User: I have an antibody Fv modelled against a Sigma-70 family RNA polymerase sigma factor from Sphingobacteriaceae. What surface does it cover? Residues are numbered sequentially along each chain, with H: and L: marking the antibody's heavy and light chains.
Target sequence: MSERTKEELLFKKHYKSLCHFAWGMTSDMLAAEDVVSDAFLVYFNQKDRISEDETAIKNFLYSTVRFSCYNLARQRKIVNRYWEKNGYLDRYDSEIENNIIRSEVLAEILSIVATLPNACQQVFRKGYLEGLSNAEIAEEMGIRVNTVKTQKQRGMQVLIQKLNPEFLALFIFFIKN
Starting Fv (VH and VL): VH: QVQLVQSGGGLVKPGGSLRLSCAASGFTFSKYAMSWIRQAPGKGLEWVSDIKSSGSKTEYADFVKGRLTISRDNVKNSMYLHMNSLRVEDTAVYYCARLNLNFDVWGQGTLVTVSA VL: EIVMTQSPGTLSLSPGETATLSCRASQMLYEILLAWYQQRRGQAPRLLIYGIFNRHTDTPDRFRGSGSGTDFILTISRLEPEDFAVYYCQYGWKNTLTFGQGTKLEIK

Folding the sequences together gives this model.
């Protein structure tokens, strides 16, 4: 397998989950994508000096993204759920690991949801990502609450069919909190 | 215990040769890049060379190219610095280090003295 | 071709005081690549801080890193006798690795 093919596989494997991880910290997907792109640039320039263990590579990418987001959040005084819950701390703990797992599960879910009609995608994002109630979603989208429930059920049925069973179990665990 | 144990230093005349050895234990050696760093008496740290985990790629500081050769044996969990055409200014303590972006594990150091 | 310049060269303080050590890069850095090392007399160096402010295993919380761009600071609060050592910043990019010249922290 060529070096370019291995690099492409690494990028495809982690890019979306890293972007969602960064988005949780930045509240800005464009900034998140920039931070993640820089992290891959650093990795590719330093890869001969980083362990070839897959866990080590993943840890490097997430640490690089976390550091960049931490700096950005401090400089720009970003206030969101992540920083309210975690603070501007300079350590790893189980909460950071859980956020990485959530980001990986979320990236897979959104890939599957992207195959659905736009209204269904919006209902899913507002309900499960933004934490809005069915009534709040209905108000924002100008639709009835029963339509919101129907769209959530439609999205969930597709996830049950297509999502890796392990990720489905993790998703159900995370939405129960 | 993660450990790097060094051997192979000593006194040698200018133009002479030495081989430094670094034996690793307590971690999967073949998954890590390795490095040599040196420190002349009373001086600071100076990077000498890196070797990729597989051994397939090496890098050298400009001052040592052509005279020093880094190598590794992933079966024996060992790294080597082959030193040739030694000069008095090569007198230093030579450290091996595990490289994972940073030098996170260090050997104890081996003194190389080059003098007439 | 990046040069790392440390200041001061020597810093004389007493236990309990706070030390502030500076490292300046000749160019902007990718911050995850900056590290600090401690070398006590007669010992090998050890990794202290990586990625500007992340403490390596067993690094006491009185050691704090900060900075951005080209200017980086190591702060050591409540100095202990074992903290009197030489400190090096280090950066690597592409095919080179560079240490600063070191700051010696000595007991007054």
């Amino acid at each position: 397998m060529s070096e370019r093919t291995k690099e492409e596989l690494l990028f495809k494997k982690h890019y979306k989950s890293l972007c969602h991880f960064a988005w949780g910290m930045t509240s800005d997907m464009l900034a998140a994508e920039d931070v993640v792109s820089d992290a891959f640039l650093v990795y590719f320039n330093q890869k001969d000096r980083i362990s070839e263990d897959e866990t080590a590579i993943k840890n490097f990418l997430y640490s690089t993204v976390r550091f960049s987001c931490y700096n950005l959040a401090r400089q720009r005084k970003i206030v969101n759920r992540y920083w309210e819950k975690n603070g501007y701390l300079d350590r790893y703990d189980s909460e950071i690991e859980n956020n990485i797992i959530r980001s990986e599960v979320l990236a897979e879910i959104l890939s599957i949801v992207a195959t659905l009609p736009n209204a269904c995608q919006q209902v899913f994002r507002k309900g499960y990502l933004e934490g809005l109630s069915n009534a709040e979603i209905a108000e924002e989208m100008g639709i009835r609450v029963n339509t919101v429930k129907t769209q959530k059920q439609r999205g969930m049925q597709v996830l049950i069919q297509k999502l890796n069973p392990e990720f489905l179990a993790l998703f159900i665990f995370f939405i129960k909190n | 215990q993660v450990q790097l144990v060094q051997s192979g230093g000593g006194l040698v005349k200018p133009g002479g040769s030495l081989r430094l050895s670094c034996a690793a234990s307590g971690f999967t050696f073949s998954k890590y890049a390795m490095s040599w760093i040196r420190q002349a008496p009373g001086k600071g740290l100076e990077w000498v060379s890196d070797i990729k985990s597989s051994g397939s790629k090496t890098e050298y500081a400009d001052f040592v190219k052509g005279r020093l050769t880094i190598s590794r044996d992933n079966v024996k969990n060992s790294m080597y610095l082959h030193m040739n055409s030694l000069r008095v200014e090569d007198t230093a303590v030579y450290y091996c280090a595990r490289l994972n972006l940073n030098f996170d594990v260090w050997g104890q150091g081996t003194l190389v003295t080059v003098s007439a | 071709e990046i040069v790392m310049t440390q200041s001061p060269g020597t810093l004389s303080l007493s236990p309990g005081e706070t030390a502030t050590l500076s490292c300046r890069a000749s160019q902007m850095l990718y911050e995850i690549l900056l590290a600090w090392y401690q070398q006590r007399r007669g010992q090998a160096p050890r990794l202290l801080i990586y990625g500007i402010f992340n403490r390596h295993t067993d690094t006491p919380d009185r050691f704090r890193g900060s900075g951005s761009g080209t200017d980086f600071i190591l702060t050591i609060s409540r100095l202990e006798p074992e903290d009197f050592a030489v400190y090096y910043c280090q950066y690597g990019w592409k095919n080179t690795l560079t240490f600063g010249q070191g700051t010696k922290l000595e007991i007054k």

Reply: It covers a charged loop and the helices beside it. The target loop, Asp48 to Asp53, carries both acidic and basic side chains and mostly faces the heavy chain. The light chain lies largely over helices, where target Val42, Phe67 and Tyr70 offer nonpolar surface among polar neighbours. The structures are computed, and every effect on binding discussed here is likewise read from how a structure prediction model scores the interface, not from an experiment.

User: Take H:D50E/H:S53G first, both in CDR-H2. In the reference, H:Asp50 forms a salt bridge with target Arg49, and H:Ser53 hydrogen-bonds to target Glu52.

Reply: The pair is predicted to be harmless, with no real gain, so the reference stays as it is. H:Glu50 keeps the salt bridge and also packs against Arg49, while H:Gly53 has no steady contact. The retained acid probably matters more here than the lost hydrogen bond.

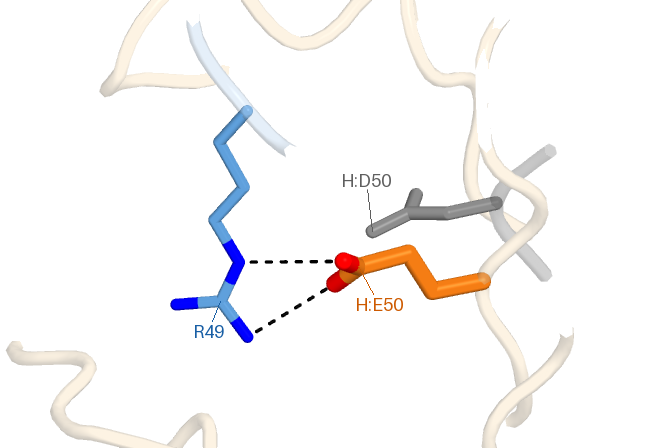
H:D50E beside target Arg49, with the old side chain in gray, the new one in orange and the target in blue. Here and below, any dashes link polar atoms that lie close in one sampled model; some don't hold up in repeat predictions, and the text doesn't count them.

User: What about H:L101R in CDR-H3? H:Leu101 packs on target Gln46, Ile50 and Phe60, and shares a backbone-backbone hydrogen bond with Arg49.

Reply: Predicted affinity is about unchanged, and the reference is kept. H:Arg101 retains the backbone bond and the Phe60 contact, and adds a hydrogen bond to Ser63, but loses Gln46 and Ile50. L:Leu33 now reaches Phe60 too. The new polar contact may offset the lost packing.

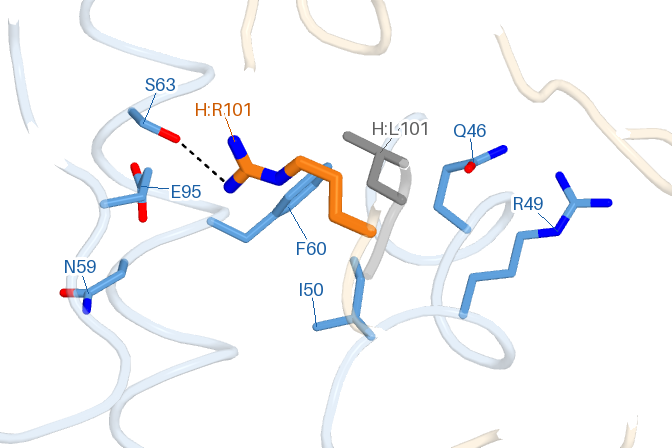
H:L101R near target Gln46, Arg49, Ile50, Phe60 and Ser63.

User: Now a triple variant, H:L99I/L:I32L/L:K94I. H:Leu99 packs on target Arg49, L:Ile32 packs on Thr64, and the backbone of L:Lys94 hydrogen-bonds to Arg49.

Reply: This one is expected to hurt badly, and it is not carried forward. The model cannot place any of the three new residues with confidence, so there are no new contacts to interpret. The changes look mild on paper, and the old contacts do not explain so large a loss or say which change is to blame.

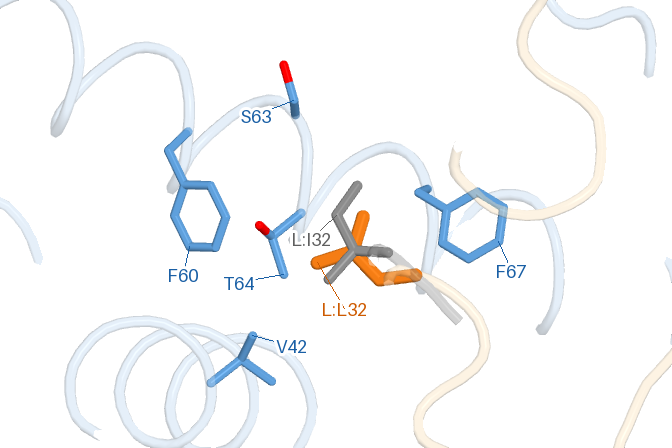
L:I32L near target Val42, Phe60, Ser63, Thr64 and Phe67.

User: And H:Y32L/H:L99E? H:Tyr32, in CDR-H1, packs on target Ser51, and H:Leu99 in CDR-H3 packs on Arg49.

Reply: The modelled interface deteriorates severely, and the reference stands. Neither new side chain settles into a reliable position. An acid near Arg49 might have seemed attractive, so charge does not account for the result; losing the aromatic ring at H:32 may contribute, but the two changes are not separated.

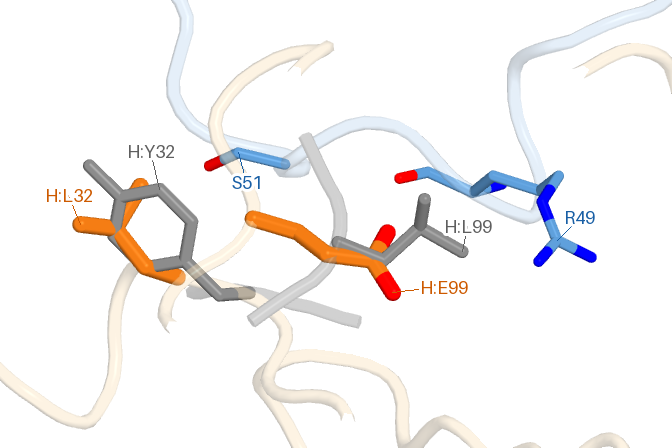
H:Y32L and H:L99E near target Arg49 and Ser51.

User: Consider H:A33P alone, in CDR-H1. H:Ala33 makes only marginal contact with target Asp48 and Arg49.

Reply: The change is predicted to be helpful, and H:Pro33 joins the reference. It packs on Asp48, Arg49 and Ile50. The likely reason is simply more nonpolar surface than alanine offers, still in a compact side chain.

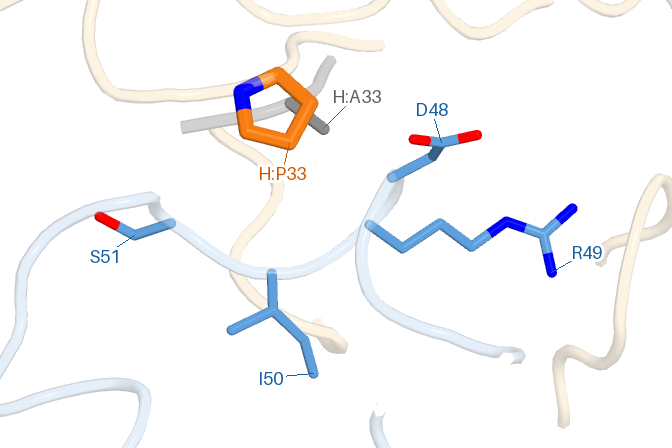
H:A33P near target Asp48, Arg49, Ile50 and Ser51.

User: With H:Pro33 in place, what does H:Y32W/H:L101V do? H:Tyr32 still packs on target Ser51, and H:Leu101 on Gln46, Ile50 and Phe60, alongside its backbone bond to Arg49.

Reply: Predicted affinity is higher, so both changes enter the reference. H:Trp32 packs on Ser51 and Asp53. H:Val101 keeps the backbone bond, Ile50 and Phe60, but gives up Gln46. H:Lys31 also gains packing on Glu52. The broader aromatic surface of tryptophan is a plausible source of the gain, though the pair is never split.

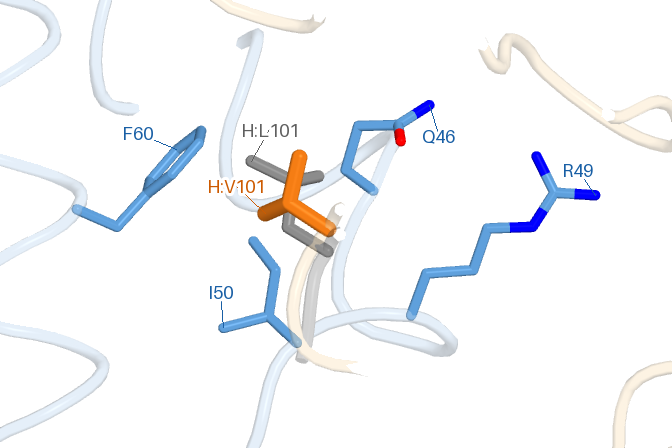
H:L101V near target Gln46, Arg49, Ile50 and Phe60.

User: How does H:S53R/L:E31T fare? H:Ser53 hydrogen-bonds to target Glu52, while L:Glu31, in CDR-L1, packs on Phe67.

Reply: It is expected to hurt a great deal, and neither change is kept. Both new residues lack a dependable modelled position. Arginine is far bulkier than serine, which may be the trouble, but this variant alone cannot clear the threonine.

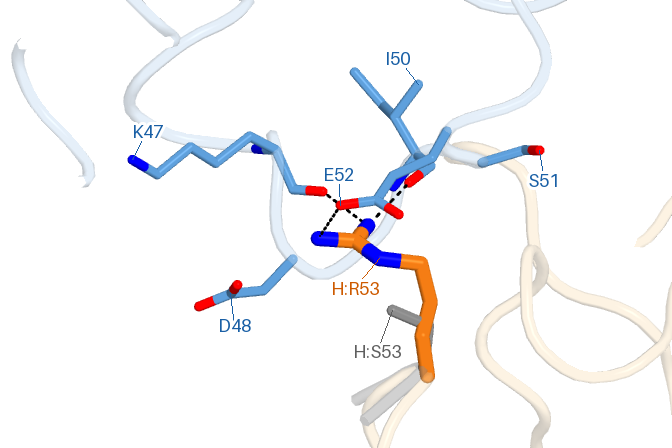
H:S53R near target Lys47, Asp48, Ile50, Ser51 and Glu52.

User: Next, H:V101F/L:L33A/L:N54E. H:Val101 packs on target Ile50 and Phe60 and has its backbone bond to Arg49; L:Leu33 in CDR-L1 packs on Gln46 and Phe60; L:Asn54 in CDR-L2 only skims Ser63 and Arg66.

Reply: The modelled interface improves, and all three changes are carried forward. H:Phe101 packs on Gln46, Ile50 and Phe60, and its backbone makes a further hydrogen bond to Arg49. L:Glu54 forms a salt bridge with Arg66, while L:Ala33 has no steady contact. Around them, H:Trp32 reaches Ala56, but L:Tyr30 loses Val42 and L:Ile32 loses Thr64. The larger ring and the new charge pair both fit the gain; their shares are unknown.

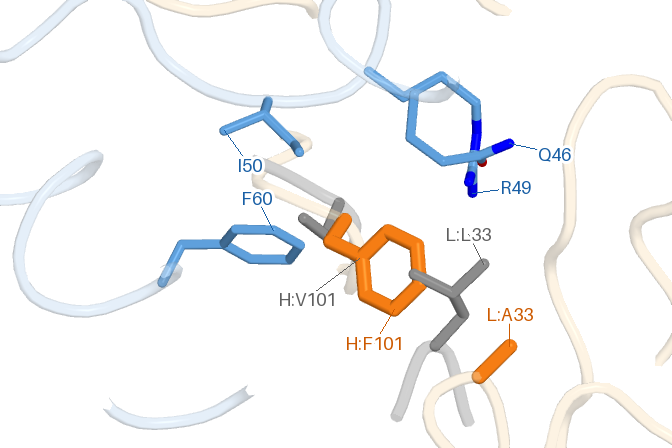
H:V101F and L:L33A near target Gln46, Arg49, Ile50 and Phe60.

User: What if L:Glu31 is shortened, as L:E31D? In this reference it packs on target Phe67 and hydrogen-bonds to Asn71.

Reply: The change is predicted to be harmless, and the reference keeps glutamate. L:Asp31 still packs on Phe67 but loses Asn71, probably because it is shorter. L:Ile32 regains Thr64, which may help to balance the loss.

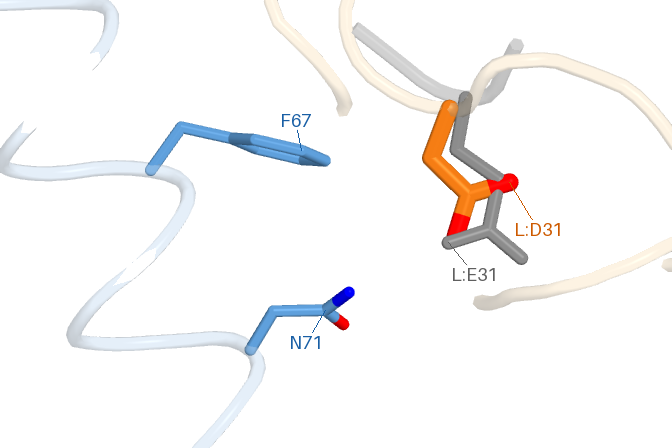
L:E31D near target Phe67 and Asn71.

User: And L:F53I in CDR-L2, where the phenylalanine packs on target Phe67 and Tyr70?

Reply: No meaningful difference is predicted, and L:Phe53 remains. Isoleucine touches the same two residues, which suggests that this patch accepts nonpolar bulk without requiring a ring.

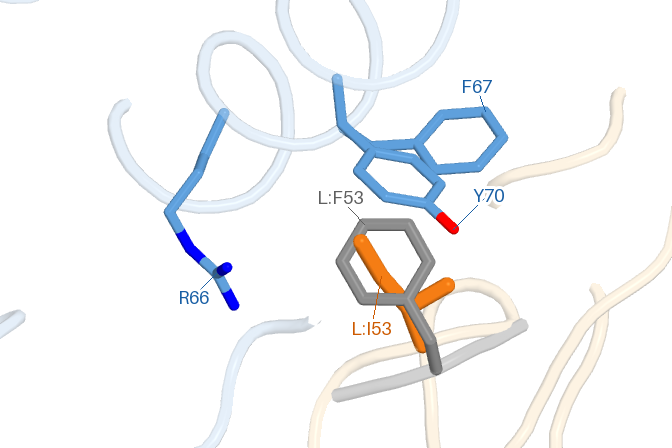
L:F53I near target Arg66, Phe67 and Tyr70.

User: Then H:F101G/L:W93Y/L:K94N. H:Phe101 packs on target Gln46, Ile50 and Phe60 and has two backbone bonds to Arg49. In CDR-L3, L:Trp93 packs on Val42 and Gln46, and L:Lys94 packs on Asn45 with a backbone bond to Gln46.

Reply: Predicted affinity is lower, so the reference is unchanged. H:Gly101 keeps only the backbone-backbone bond. L:Tyr93 holds Gln46 but not Val42, and the backbone of L:Asn94 bonds to Arg49 instead. L:Ile32 and L:Phe53 pick up Thr64 and Arg66, while L:Gly92 loses its backbone bond to Arg49. Glycine's missing side chain is the most visible loss, though three changes came together.

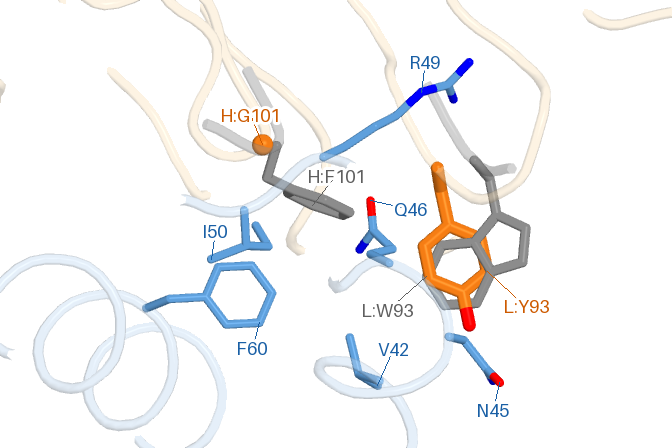
H:F101G and L:W93Y near target Val42, Asn45, Gln46, Arg49, Ile50 and Phe60.

User: What happens with H:W32Y/H:P33Y? H:Trp32 packs on target Ser51, Asp53 and Ala56, and H:Pro33 on Arg49 and Ile50.

Reply: The variant is predicted to be strongly harmful, and it is dropped. Neither tyrosine is placed confidently. Since the starting design carried H:Tyr32, the bulkier residue at H:33 is one suspect, but the pair is not separated.

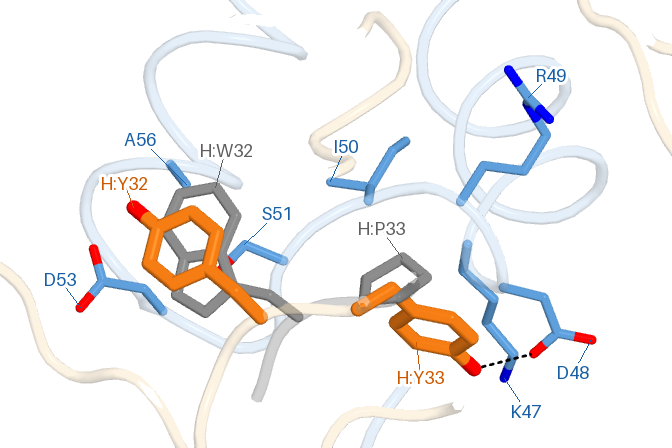
H:W32Y and H:P33Y near target Asp48, Arg49, Ile50, Ser51, Asp53 and Ala56.

User: L:L97R puts a basic residue in CDR-L3, where leucine packs on target Arg49. Does that matter?

Reply: It is expected neither to help nor to hurt noticeably, and leucine stays. L:Arg97 still packs on Arg49 despite the like charge. L:Tyr30 and L:Ile32 regain Val42 and Thr64, while L:Lys94 loses its backbone bond to Gln46. Those gains may offset the repulsion.

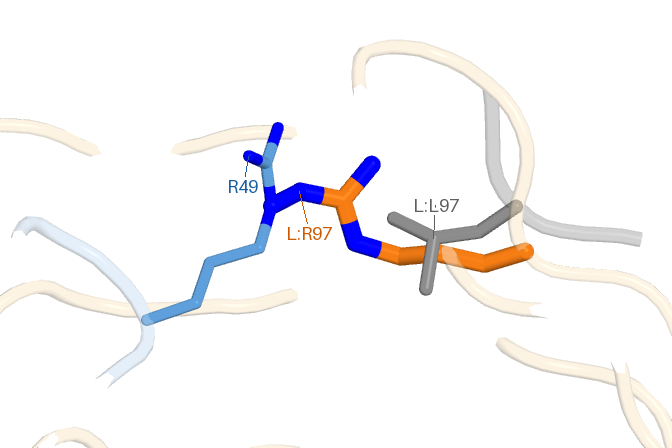
L:L97R beside target Arg49.

User: How about H:W32Y/H:F101G? The tryptophan packs on target Ser51, Asp53 and Ala56; the phenylalanine packs on Gln46, Ile50 and Phe60, with its two backbone bonds to Arg49.

Reply: The modelled interface deteriorates sharply, and the reference holds. H:Tyr32 keeps only Ser51, and H:Gly101 only the backbone-backbone bond. Backbone bonds in CDR-L3 shift, with L:Gly92 now bonding to Gln46 and L:Lys94 to Arg49. Losing aromatic surface at both positions is the likely cause, without a way to apportion it.

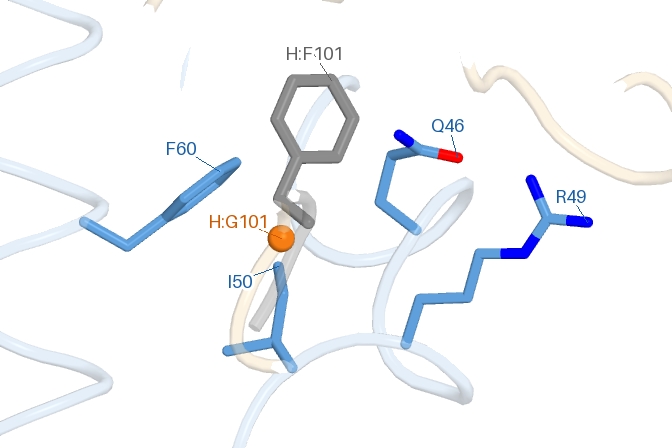
H:F101G near target Gln46, Arg49, Ile50 and Phe60.

User: Now H:N100S/H:F101Y/L:R55F. The side chain of H:Asn100 hydrogen-bonds to the backbone of target Ser51, H:Phe101 has the contacts just described, and L:Arg55 in CDR-L2 only grazes Tyr92.

Reply: The combination is predicted to be harmful, and none of it is retained. H:Ser100 keeps the Ser51 bond and packs on Ile50 and Ser51, and L:Phe55 packs on Tyr92. H:Tyr101, however, holds just Phe60 and the backbone-backbone bond. The packing lost there may outweigh the gains, but H:L101R lost the same two partners without a clear penalty, so this remains tentative.

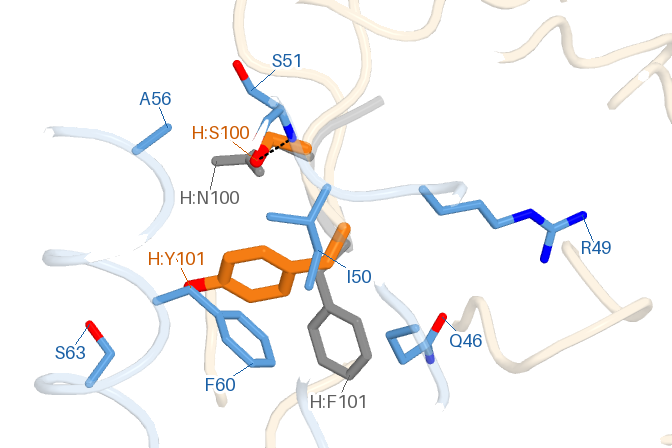
H:N100S and H:F101Y near target Gln46, Arg49, Ile50, Ser51 and Phe60.

User: And H:F101G/L:E54N? H:Phe101 is as before, and L:Glu54 packs on and forms a salt bridge with target Arg66.

Reply: This variant is expected to hurt, and the reference is kept. H:Gly101 again has only its backbone-backbone bond, and L:Asn54 falls back to marginal contact with Ser63 and Arg66. L:Tyr30 regains Val42, and the backbone of L:Lys94 bonds to Arg49 rather than Gln46. Lost packing and a lost charge pair both fit, and the variant cannot rank them.

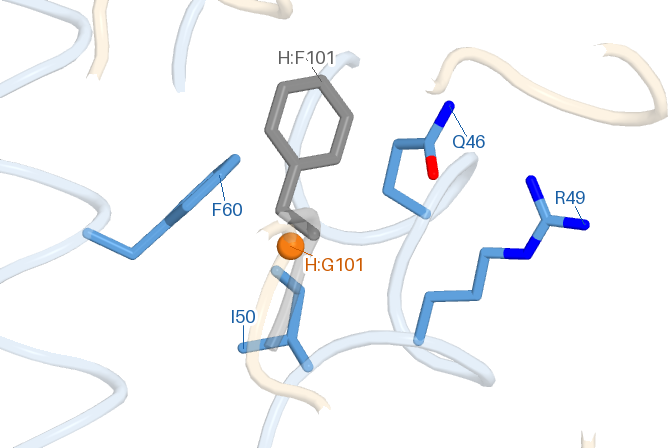
H:F101G near target Gln46, Arg49, Ile50 and Phe60.

User: What does H:S53R do by itself, given that H:Ser53 hydrogen-bonds to target Glu52?

Reply: Even alone, it is predicted to be severely harmful, and serine stays. Yet H:Arg53 is modelled with a salt bridge to Glu52, packing on it, and hydrogen bonds to the backbone of Lys47 and Ile50. Those contacts do not explain the result; crowding by the long side chain is only a guess.

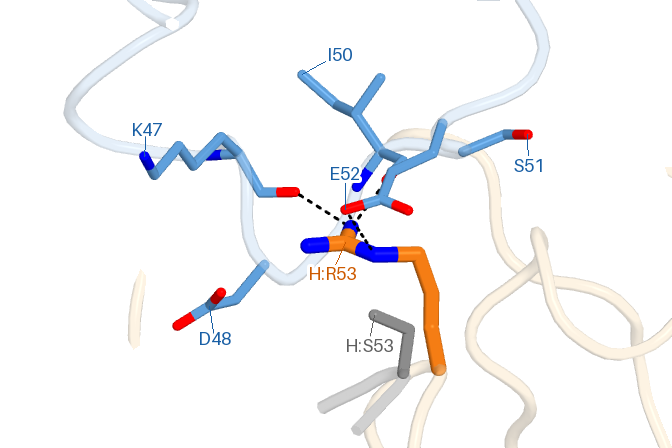
H:S53R near target Lys47, Asp48, Ile50, Ser51 and Glu52.

User: Which design stands at the end?

Reply: It is the reference formed by H:V101F/L:L33A/L:N54E on top of H:Y32W and H:A33P. Its predicted affinity is far higher than the starting design's, though the model is only moderately confident in the interface, and real binding remains unknown.
Final Fv (VH and VL): VH: QVQLVQSGGGLVKPGGSLRLSCAASGFTFSKWPMSWIRQAPGKGLEWVSDIKSSGSKTEYADFVKGRLTISRDNVKNSMYLHMNSLRVEDTAVYYCARLNFNFDVWGQGTLVTVSA VL: EIVMTQSPGTLSLSPGETATLSCRASQMLYEIALAWYQQRRGQAPRLLIYGIFERHTDTPDRFRGSGSGTDFILTISRLEPEDFAVYYCQYGWKNTLTFGQGTKLEIK

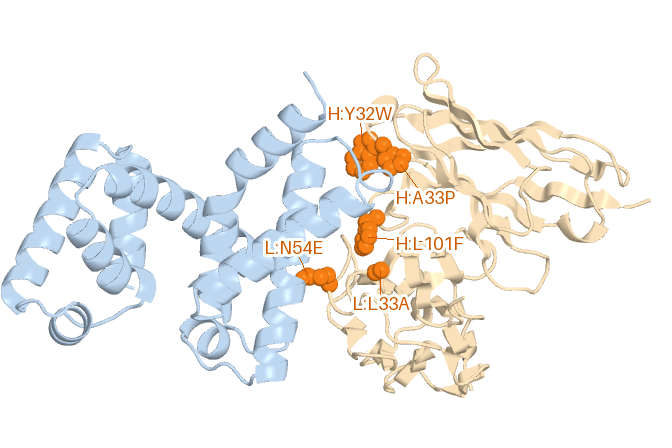
The whole final complex, with the target pale blue, the binder pale orange and the side chains that differ from the start as orange spheres.

User: So what does this target want from a binder?

Reply: The predictions favor a heavy chain that grips the charged loop while filling the nonpolar surface beside it. H:33 has the clearest support: compact, nonpolar proline helps on its own. At H:32 a broad aromatic, tryptophan, looks best, and at H:101 a large nonpolar ring, phenylalanine. Both conclusions rest on combined changes, although glycine at H:101 appears in three variants that all lose ground.

H:53 should stay small. Arginine there is strongly disfavored even alone, despite its apparent salt bridge, while glycine is tolerated alongside H:D50E. An acid at H:50 suits target Arg49, and H:Lys52 and H:Lys57 pair with Asp48, though those lysines are never varied. H:Leu99 is best left alone, since both variants that alter it fare very badly, always with companions.

On the light chain, an acid at L:54 matches Arg66, again without isolated proof. L:53 needs nonpolar bulk, aromatic or not; L:31 accepts either acid; and L:97 tolerates even arginine. The broader caution is that an added contact or charge pair does not guarantee a better predicted interface.